Scientist: What part of the target does the binder cover?

Colleague: A patch that is mostly greasy with a polar rim. A target helix offers S46, T47, L50 and L51, with L42 and I43 in the loop before it and Y52 and D53 just after. Beside these lie A98, R101 and A102 from a second helix, the loop residues L103, V104 and E106, and D76 and T78 nearby. The target is the TonB C-terminal domain-containing protein from Rubrivirga sp. SAORIC476.

Scientist: Here are the two starting sequences, the binder being a minibinder of 71 residues.
Target: MQGLARLALTSLLVALAAGCDSQPSPDVVYSLDEVAMRPTPLIGWSTAALLYDYPEFASRAGIDGAVRVSVVVGPDGTSQDPRIESSPNELLSEHALATVRALVWEPGEVNGAAVRVRGDVCVRYELEGTGVEAVGSTVFGWCGS
Starting binder: NNENMTRKELLEEIFELYDEKIESLERRLRALREAGDDSEEGREEIRRIEGMLRELKEQRKRVAEILAKMQ

A model of the two together, with the target as the first chain:
């Protein structure tokens, strides 16, 4: 009984850890689809939206839309090389870029090790109403998710 | 303007943002409770703020624990 229980537990652990590569290269930048664990903001996507409010000048001016920000999430959980890929307006670009730069991440993982992961963050800026009474909200996430 | 802020410096800024947001919501919650609005709208607003506070306080505690390990 002892040998069967240890074999089952050992087989499960080995299968989870068994890959072609036991340790990923630090020079490799993975895509979101190549990792077992995608990077996620430490504070969560919804909490990021609460802390990094819609820019007031943009909401008053009726400026909305979606910004796509390419970023590399490092194994230390910091944003590296963030770049605007598309944007409807420079005020939204500035806000989205500053927000992505300020994020702290749970890093992505391959074989249980933190790795560099490049992905596109989509930041949607949505307005309800018009003028000074407009209510702005933001939605953060990996694009396509 | 520090483009390459360290992970610790970023977490310290996030902790301060949590404090500011929590304080703002607690002030609003106190004002709503003191107004005594028994309407369904008033009760829903209170519940919404209570939920946001619970989430923010949990995440602030997590950030504080991480910062404590970095000391």
């Amino acid at each position: 009984m002892q040998g069967l229980a240890r074999l089952a537990l050992t087989s499960l652990l080995v299968a989870l850890a068994a890959g072609c590569d036991s340790q990923p290269s630090p020079d490799v930048v993975y895509s979101l689809d190549e990792v077992a664990m995608r990077p996620t903001p430490l504070i969560g996507w919804s909490t990021a939206a609460l802390l990094y409010d819609y820019p007031e000048f943009a909401s008053r001016a009726g400026i909305d839309g979606a910004v796509r920000v390419s970023v590399v999430v490092g194994p230390d959980g910091t944003s590296q090389d963030p770049r605007i890929e598309s944007s409807p307006n420079e005020l939204l670009s500035e806000h989205a870029l500053a927000t992505v730069r300020a994020l702290v991440w749970e890093p992505g993982e391959v074989n249980g090790a933190a790795v560099r992961v490049r992905g596109d963050v989509c930041v949607r800026y949505e307005l309800e109403g018009t003028g000074v009474e407009a209510v702005g909200s933001t939605v953060f996430g990996w694009c396509g998710s | 303007n520090n483009e390459n802020m360290t992970r610790k410096e970023l977490l310290e800024e996030i902790f301060e943002l949590y404090d500011e947001k929590i304080e703002s919501l607690e002030r609003r919650l106190r004002a709503l409770r003191e107004a005594g609005d028994d309407s369904e709208e008033g009760r829903e607003e209170i519940r919404r703020i209570e939920g946001m506070l619970r989430e923010l306080k949990e995440q602030r505690k997590r950030v504080a624990e991480i910062l404590a390990k970095m000391q």

Colleague: Nothing here has been tested at the bench. The structures are computed, and each effect is judged by how a structure prediction model scores the interface, so whether any design really binds is unknown. Each round changes the best design so far, which I'll call the parent.

Scientist: The first round makes two changes in the binder's first helix: R to V at position 7 and L to K at position 10. What did the old residues touch?

Colleague: We can't say, because the model doesn't place the starting binder reliably. The pair together is a predicted gain, and it becomes the parent. K10 now hydrogen-bonds to the backbone of the target's R101 and rests against V104, while V7 only grazes D76, T78 and V104. A plausible reason is that a charged, flexible lysine suits the polar rim, but the round can't divide the credit.

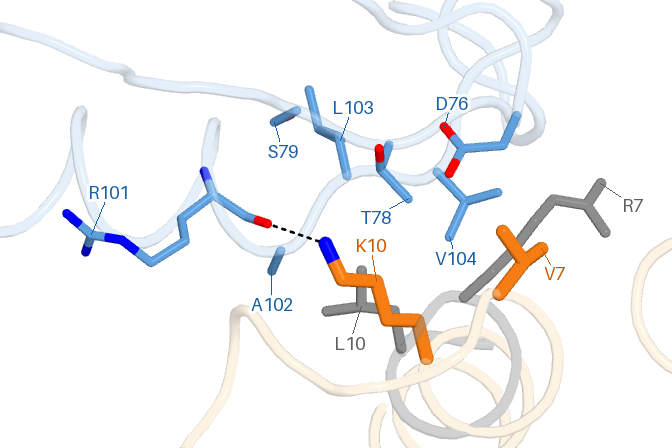
Close-up of R to V at position 7 and L to K at position 10, with the old side chains gray, the new ones orange and target residues including T78, R101, A102 and V104 blue. Only one of the repeated predictions is pictured each time, with dashes for its possible hydrogen bonds; the text counts only contacts that most of the models share.

Scientist: Next is Q to N at position 59, in the second helix. Q59 lies against the target's T47. Does a shorter amide matter?

Colleague: It is expected to help, so N59 is carried forward. The new side chain hydrogen-bonds to T47, where the glutamine only made contact. Perhaps the shorter amide is simply a better length for this polar neighbor.

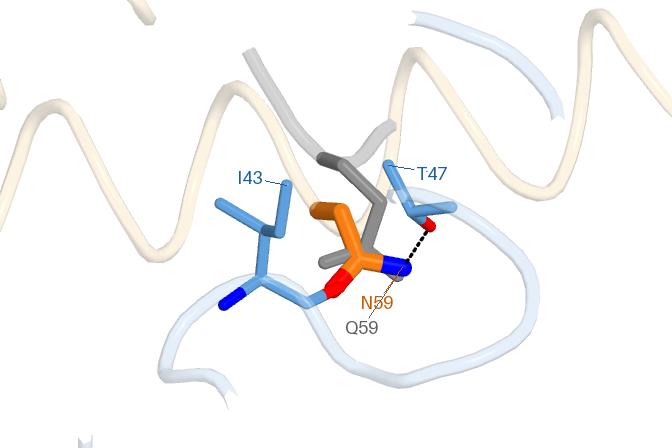
Close-up of Q to N at position 59, near the target's I43 and T47.

Scientist: Now E to L at position 55, also in the second helix.

Colleague: In the parent, E55 hydrogen-bonds to the target's S46 and T47, including the T47 backbone, and touches L50. Replacing it brings a large predicted loss, and the parent stays. The model no longer settles on a pose, so there are no new contacts to read. Leucine can't make those side-chain hydrogen bonds, which probably counts for a lot here.

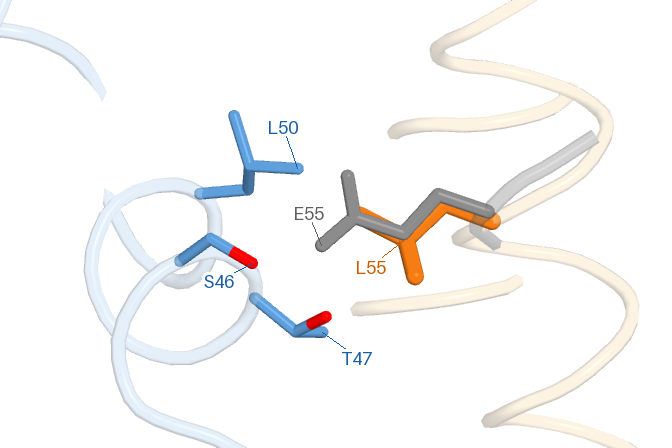
Close-up of E to L at position 55, near the target's S46, T47 and L50.

Scientist: One residue along, L to A at position 56. The leucine sits against L50 and L51 of the target.

Colleague: The alanine version is much less likely to bind, by the model, and is dropped. Again the pose becomes unreliable. Alanine keeps the greasy character but loses most of the bulk, so the likely problem is too little side chain to cover the two target leucines.

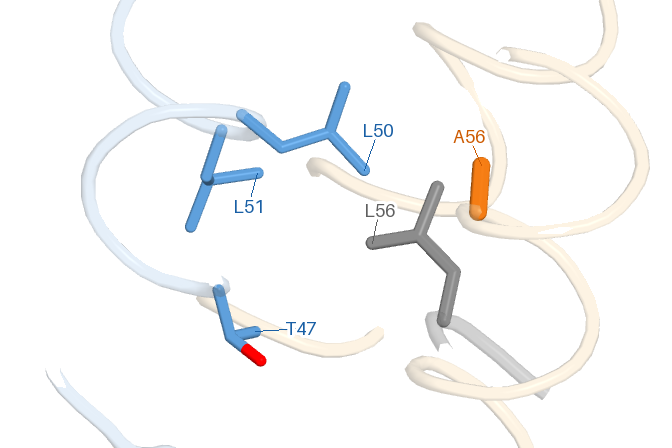
Close-up of L to A at position 56, near the target's T47, L50 and L51.

Scientist: What about N to E at position 2, in the loop before the first helix? N2 rests on the target's A102.

Colleague: The prediction hardly moves, and the parent is kept. E2 has no lasting contact with the target. The asparagine's touch was probably worth little.

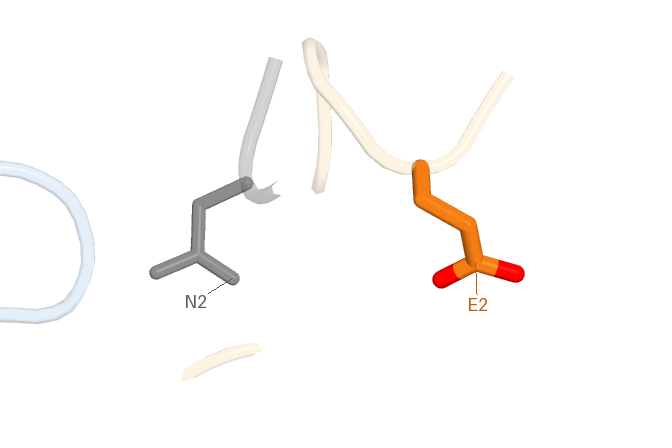
Close-up of N to E at position 2, with the old binder laid onto the new pose and no target residue close enough to be drawn.

Scientist: The next round returns to position 7, V to I. In the parent, V7 lies against V104 of the target.

Colleague: No real difference is predicted, so valine remains. I7 keeps V104 and adds T78. The extra bulk reaches a little more surface, but apparently to no benefit.

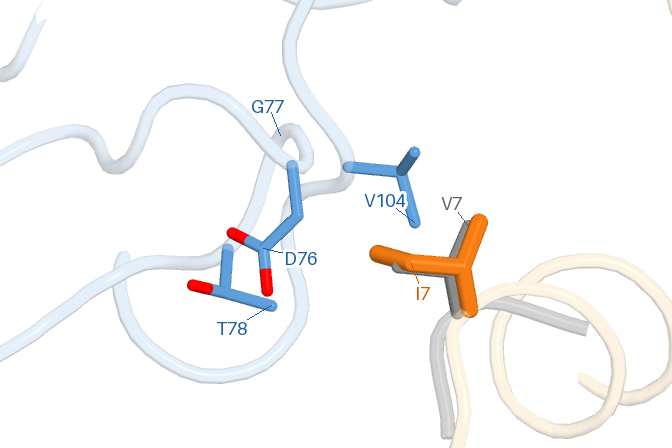
Close-up of V to I at position 7, near the target's D76, G77, T78 and V104.

Scientist: And L to F at position 17, in the first helix, where the leucine packs against Y52 of the target? An aromatic ring might like another one.

Colleague: It is expected to hurt badly, and the change is discarded. The model loses its reliable pose, so the two rings can't be judged in contact. The larger, rigid phenylalanine may not fit in the space the leucine fills.

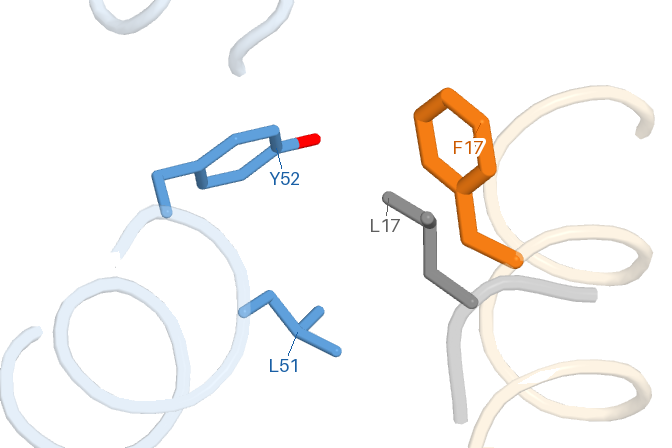
Close-up of L to F at position 17, near the target's L51 and Y52.

Scientist: Then E to A at position 23, further along that helix.

Colleague: E23 has no lasting contact with the target. Even so, the change is a predicted gain, and A23 joins the parent. The alanine doesn't touch the target either, so the contacts offer no explanation.

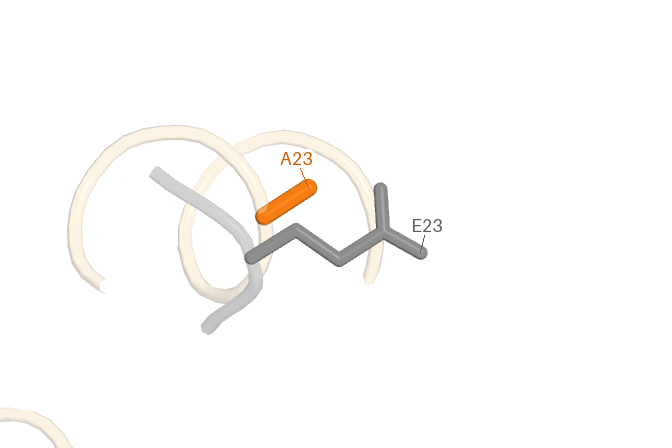
Close-up of E to A at position 23, with no target residue close enough to be drawn.

Scientist: Y to L at position 18 looks riskier. That tyrosine covers the target's I43, T47 and L51.

Colleague: Yet the model predicts a large gain, and L18 goes into the parent. L18 itself touches only L51. Around it, the binder's I14 now meets I43, L17 meets L51, and E55 hydrogen-bonds to the T47 backbone, while L11 lets go of L42. A smaller, fully greasy side chain may let its neighbors sit closer, so one residue's contact count can mislead.

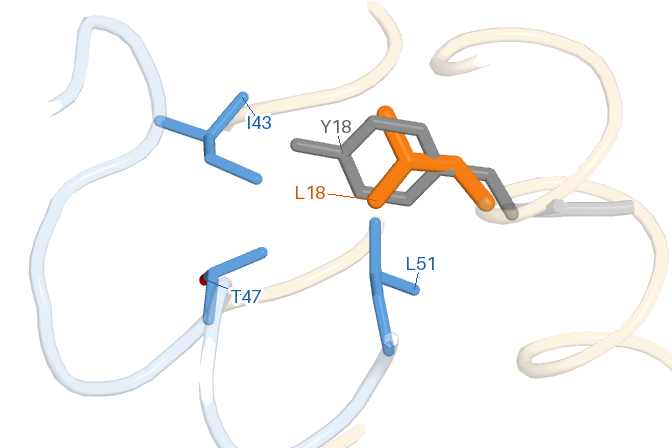
Close-up of Y to L at position 18, near the target's I43, T47 and L51.

Scientist: The next round pairs I to K at position 14 with N to G at position 59. What is at stake?

Colleague: I14 packs against the target's I43 and V104. N59 hydrogen-bonds to T47 and to the I43 backbone, and rests on both residues. The pair is a large predicted loss, so neither change is kept. K14 does find hydrogen bonds, to Y52 and to the A102 backbone, but G59 only brushes T47, and K10 loses its bond to the R101 backbone. Glycine has no side chain to replace the asparagine's bonds, and lysine puts a charge where a greasy residue sat. Which matters more is open.

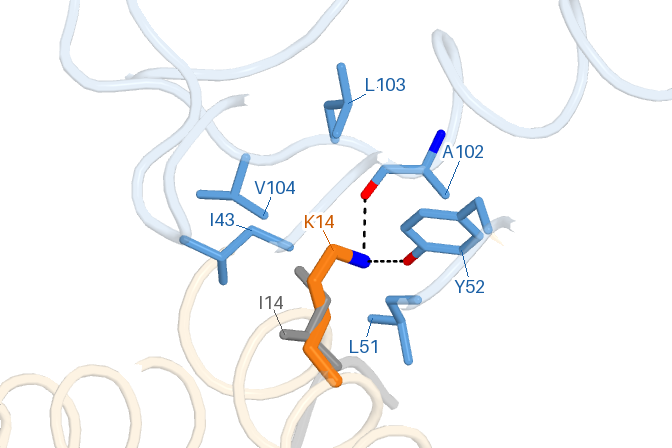
Close-up of I to K at position 14, near target residues including I43, Y52, A102 and V104.

Scientist: Another pair: N to G at position 2 and M to Q at position 52, in the second helix. N2 now touches the target's R101, and M52 touches L50.

Colleague: The outcome is level with the parent, which stays. G2 loses its contact, whereas Q52 still lies against L50. Glutamine is about as long as methionine, which may be why it can cover the same spot.

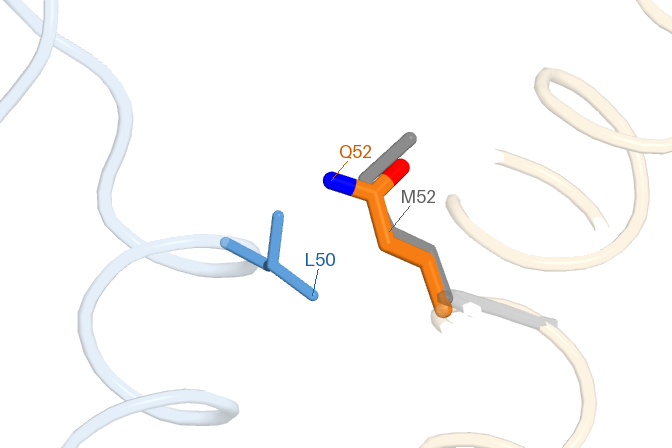
Close-up of M to Q at position 52, near the target's L50.

Scientist: Position 2 again, this time N to T, with R101 still the neighbor.

Colleague: Much the same prediction as before, and the asparagine stays. T2 makes only a slight contact with R101. That fits the other changes tried here: the model seems to ask little of this loop position.

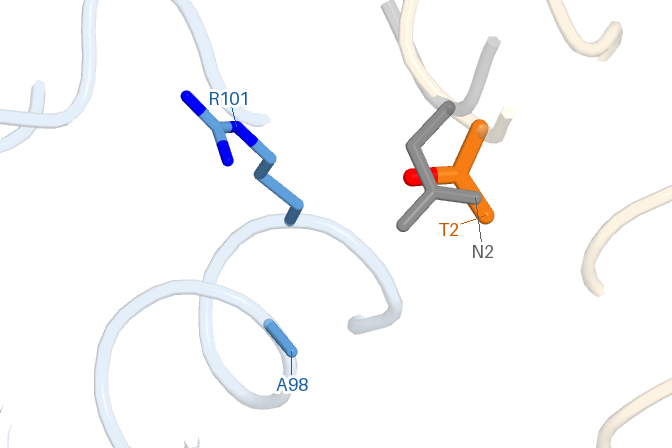
Close-up of N to T at position 2, near the target's A98 and R101.

Scientist: D to E at position 19, in the first helix?

Colleague: D19 doesn't contact the target, and the model sees no meaningful effect, so the parent is unchanged. E19 makes no contact either. The charge is the same and the side chain only slightly longer, so a flat result is unsurprising.

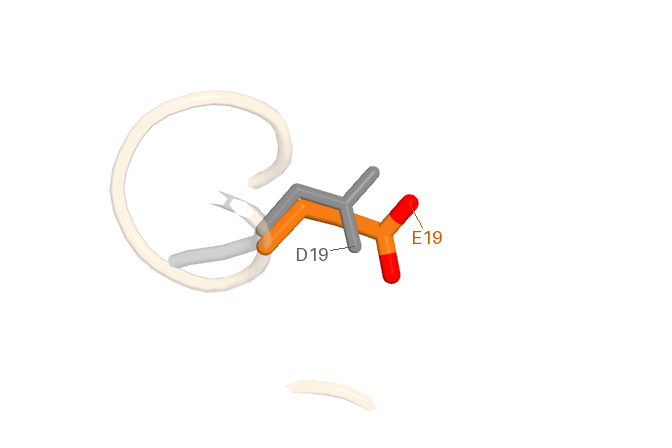
Close-up of D to E at position 19, with no target residue close enough to be drawn.

Scientist: Near the end of the second helix, I to F at position 66. The isoleucine rests on the target's L42.

Colleague: This one is neutral by prediction, and isoleucine is retained. F66 rests on L42 too, so one greasy contact seems to have replaced another.

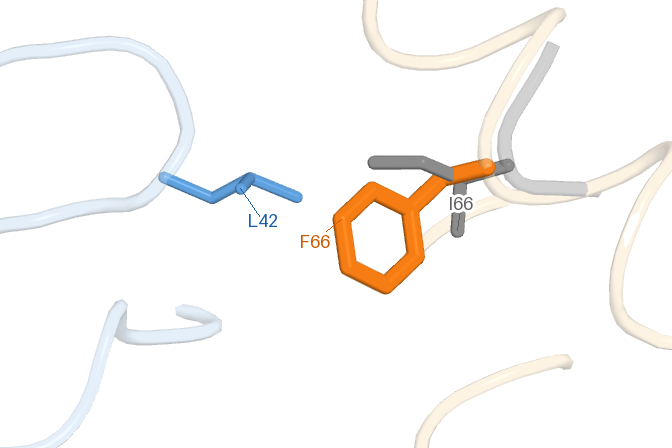
Close-up of I to F at position 66, near the target's L42.

Scientist: And I to R at the same place, with E106 of the target close by?

Colleague: R66 keeps L42 and forms a salt bridge with E106, as opposite charges would suggest. Still, the prediction stays where it was, and the parent holds. The binder's R62 already pairs with E106, so a second partner may add little.

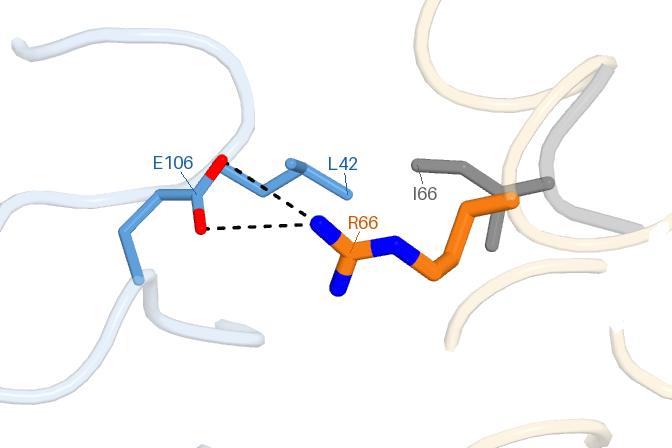
Close-up of I to R at position 66, near the target's L42 and E106.

Scientist: Back in the first helix, L to K at position 11. The leucine packs against V104.

Colleague: That design is far less likely to bind, by the model, and is rejected. K11 still touches V104, but V7 slips from V104 to D76, I14 leaves I43, and E55 loses its bond to the T47 backbone. A charge in a greasy contact probably comes at a cost.

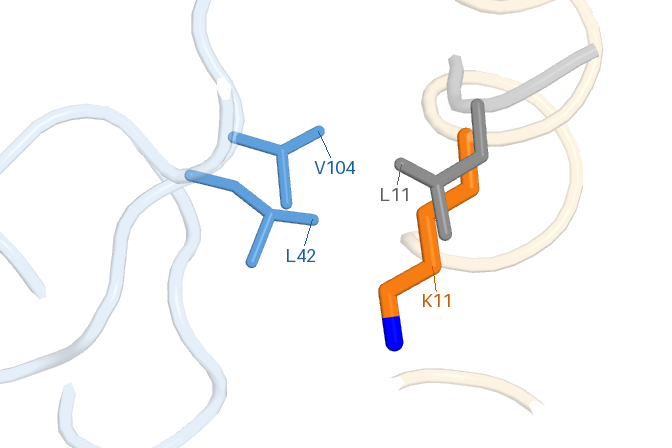
Close-up of L to K at position 11, near the target's L42 and V104.

Scientist: Would L to Q at position 11 be gentler, being polar but uncharged?

Colleague: No, another large predicted loss, and leucine stays. Q11 touches both L42 and V104, more than the leucine did, yet N59 gives up its contacts with I43 and E55 no longer rests on T47. Since lysine and glutamine both fare badly, polarity itself looks like the likely trouble.

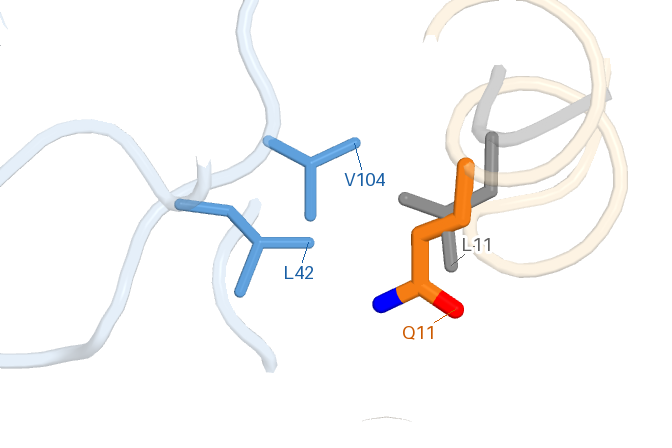
Close-up of L to Q at position 11, near the target's L42 and V104.

Scientist: The next pair is K to L at position 10 with E to G at position 55. Both old residues hydrogen-bond to the target, K10 to the R101 backbone and E55 to S46 and T47.

Colleague: Together they are expected to hurt a great deal, and neither is adopted. L10 rests on A102 and V104 but can't replace the lysine's hydrogen bond, and G55 barely meets T47. The likely cause is the lost polar contacts. Removing E55 was already costly alone; the share due to K10 is unknown.

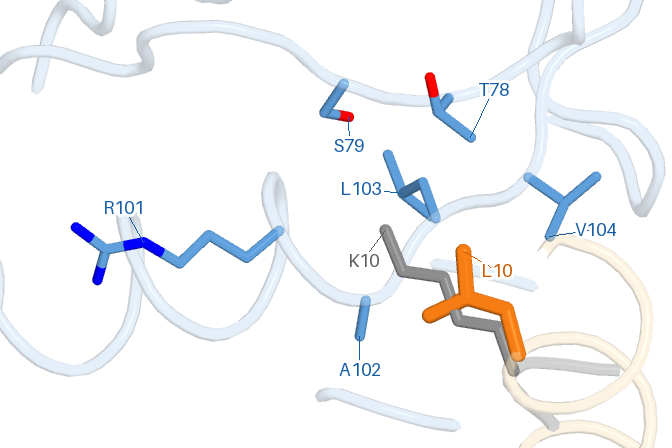
Close-up of K to L at position 10, near target residues including R101, A102 and V104.

Scientist: Then K to G at position 10 with L to I at position 17, where the leucine packs on L51 and Y52.

Colleague: A predicted loss, clear but less severe, so the parent stands. I17 keeps both L51 and Y52. G10 only skims V104, without the bond to the R101 backbone, and V7 leaves V104. The contacts point toward the glycine, which has no side chain to offer, but the pair was never separated.

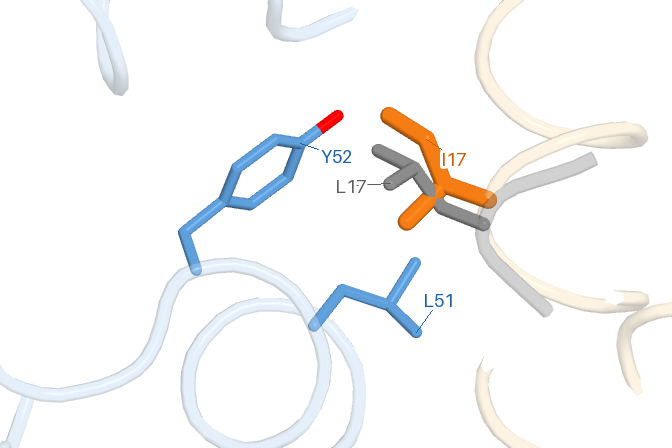
Close-up of L to I at position 17, near the target's L51 and Y52.

Scientist: So which design comes out best?

Colleague: The parent as it stood after Y to L at position 18. It carries V7, K10, L18, A23 and N59, and is predicted to be far better than the start, with a pose the model now places confidently.
Best design: NNENMTVKEKLEEIFELLDEKIASLERRLRALREAGDDSEEGREEIRRIEGMLRELKENRKRVAEILAKMQ

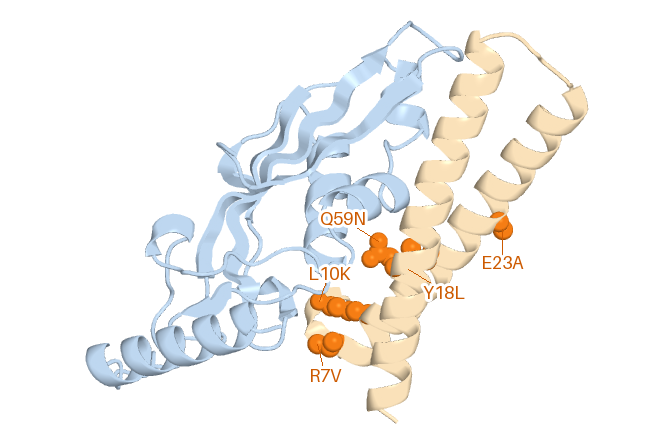
The whole final complex, with the target pale blue, the binder pale orange and the side chains that differ from the start shown as orange spheres.

Scientist: What does this target want from a binder?

Colleague: The predictions favor a greasy core with well-placed polar contacts around it. On the first helix, keep leucine at 11, facing V104; both polar replacements look very costly. Leucine at 17 suits L51 and Y52, while phenylalanine is predicted to be harmful. Leucine is also favored over tyrosine at 18, against L51. Isoleucine at 14 covers I43 and V104, though lysine there was tried only alongside another change.

On the second helix, position 56 needs leucine's bulk against L50, and alanine falls short. Position 55 wants glutamate, for its hydrogen bonds to S46 and T47. At 59, asparagine is favored over glutamine, and it bonds to T47 and the I43 backbone.

Scientist: And the lysine at 10?

Colleague: It looks useful for reaching the R101 backbone, but every change there came with another, so hold that loosely. Positions 2 and 66 tolerate variety, as does 7 between valine and isoleucine. The thing to avoid is trading a greasy contact for a polar one, or a bonded polar side chain for a greasy one, just because the new residue still touches the target. In these predictions, contact alone isn't enough.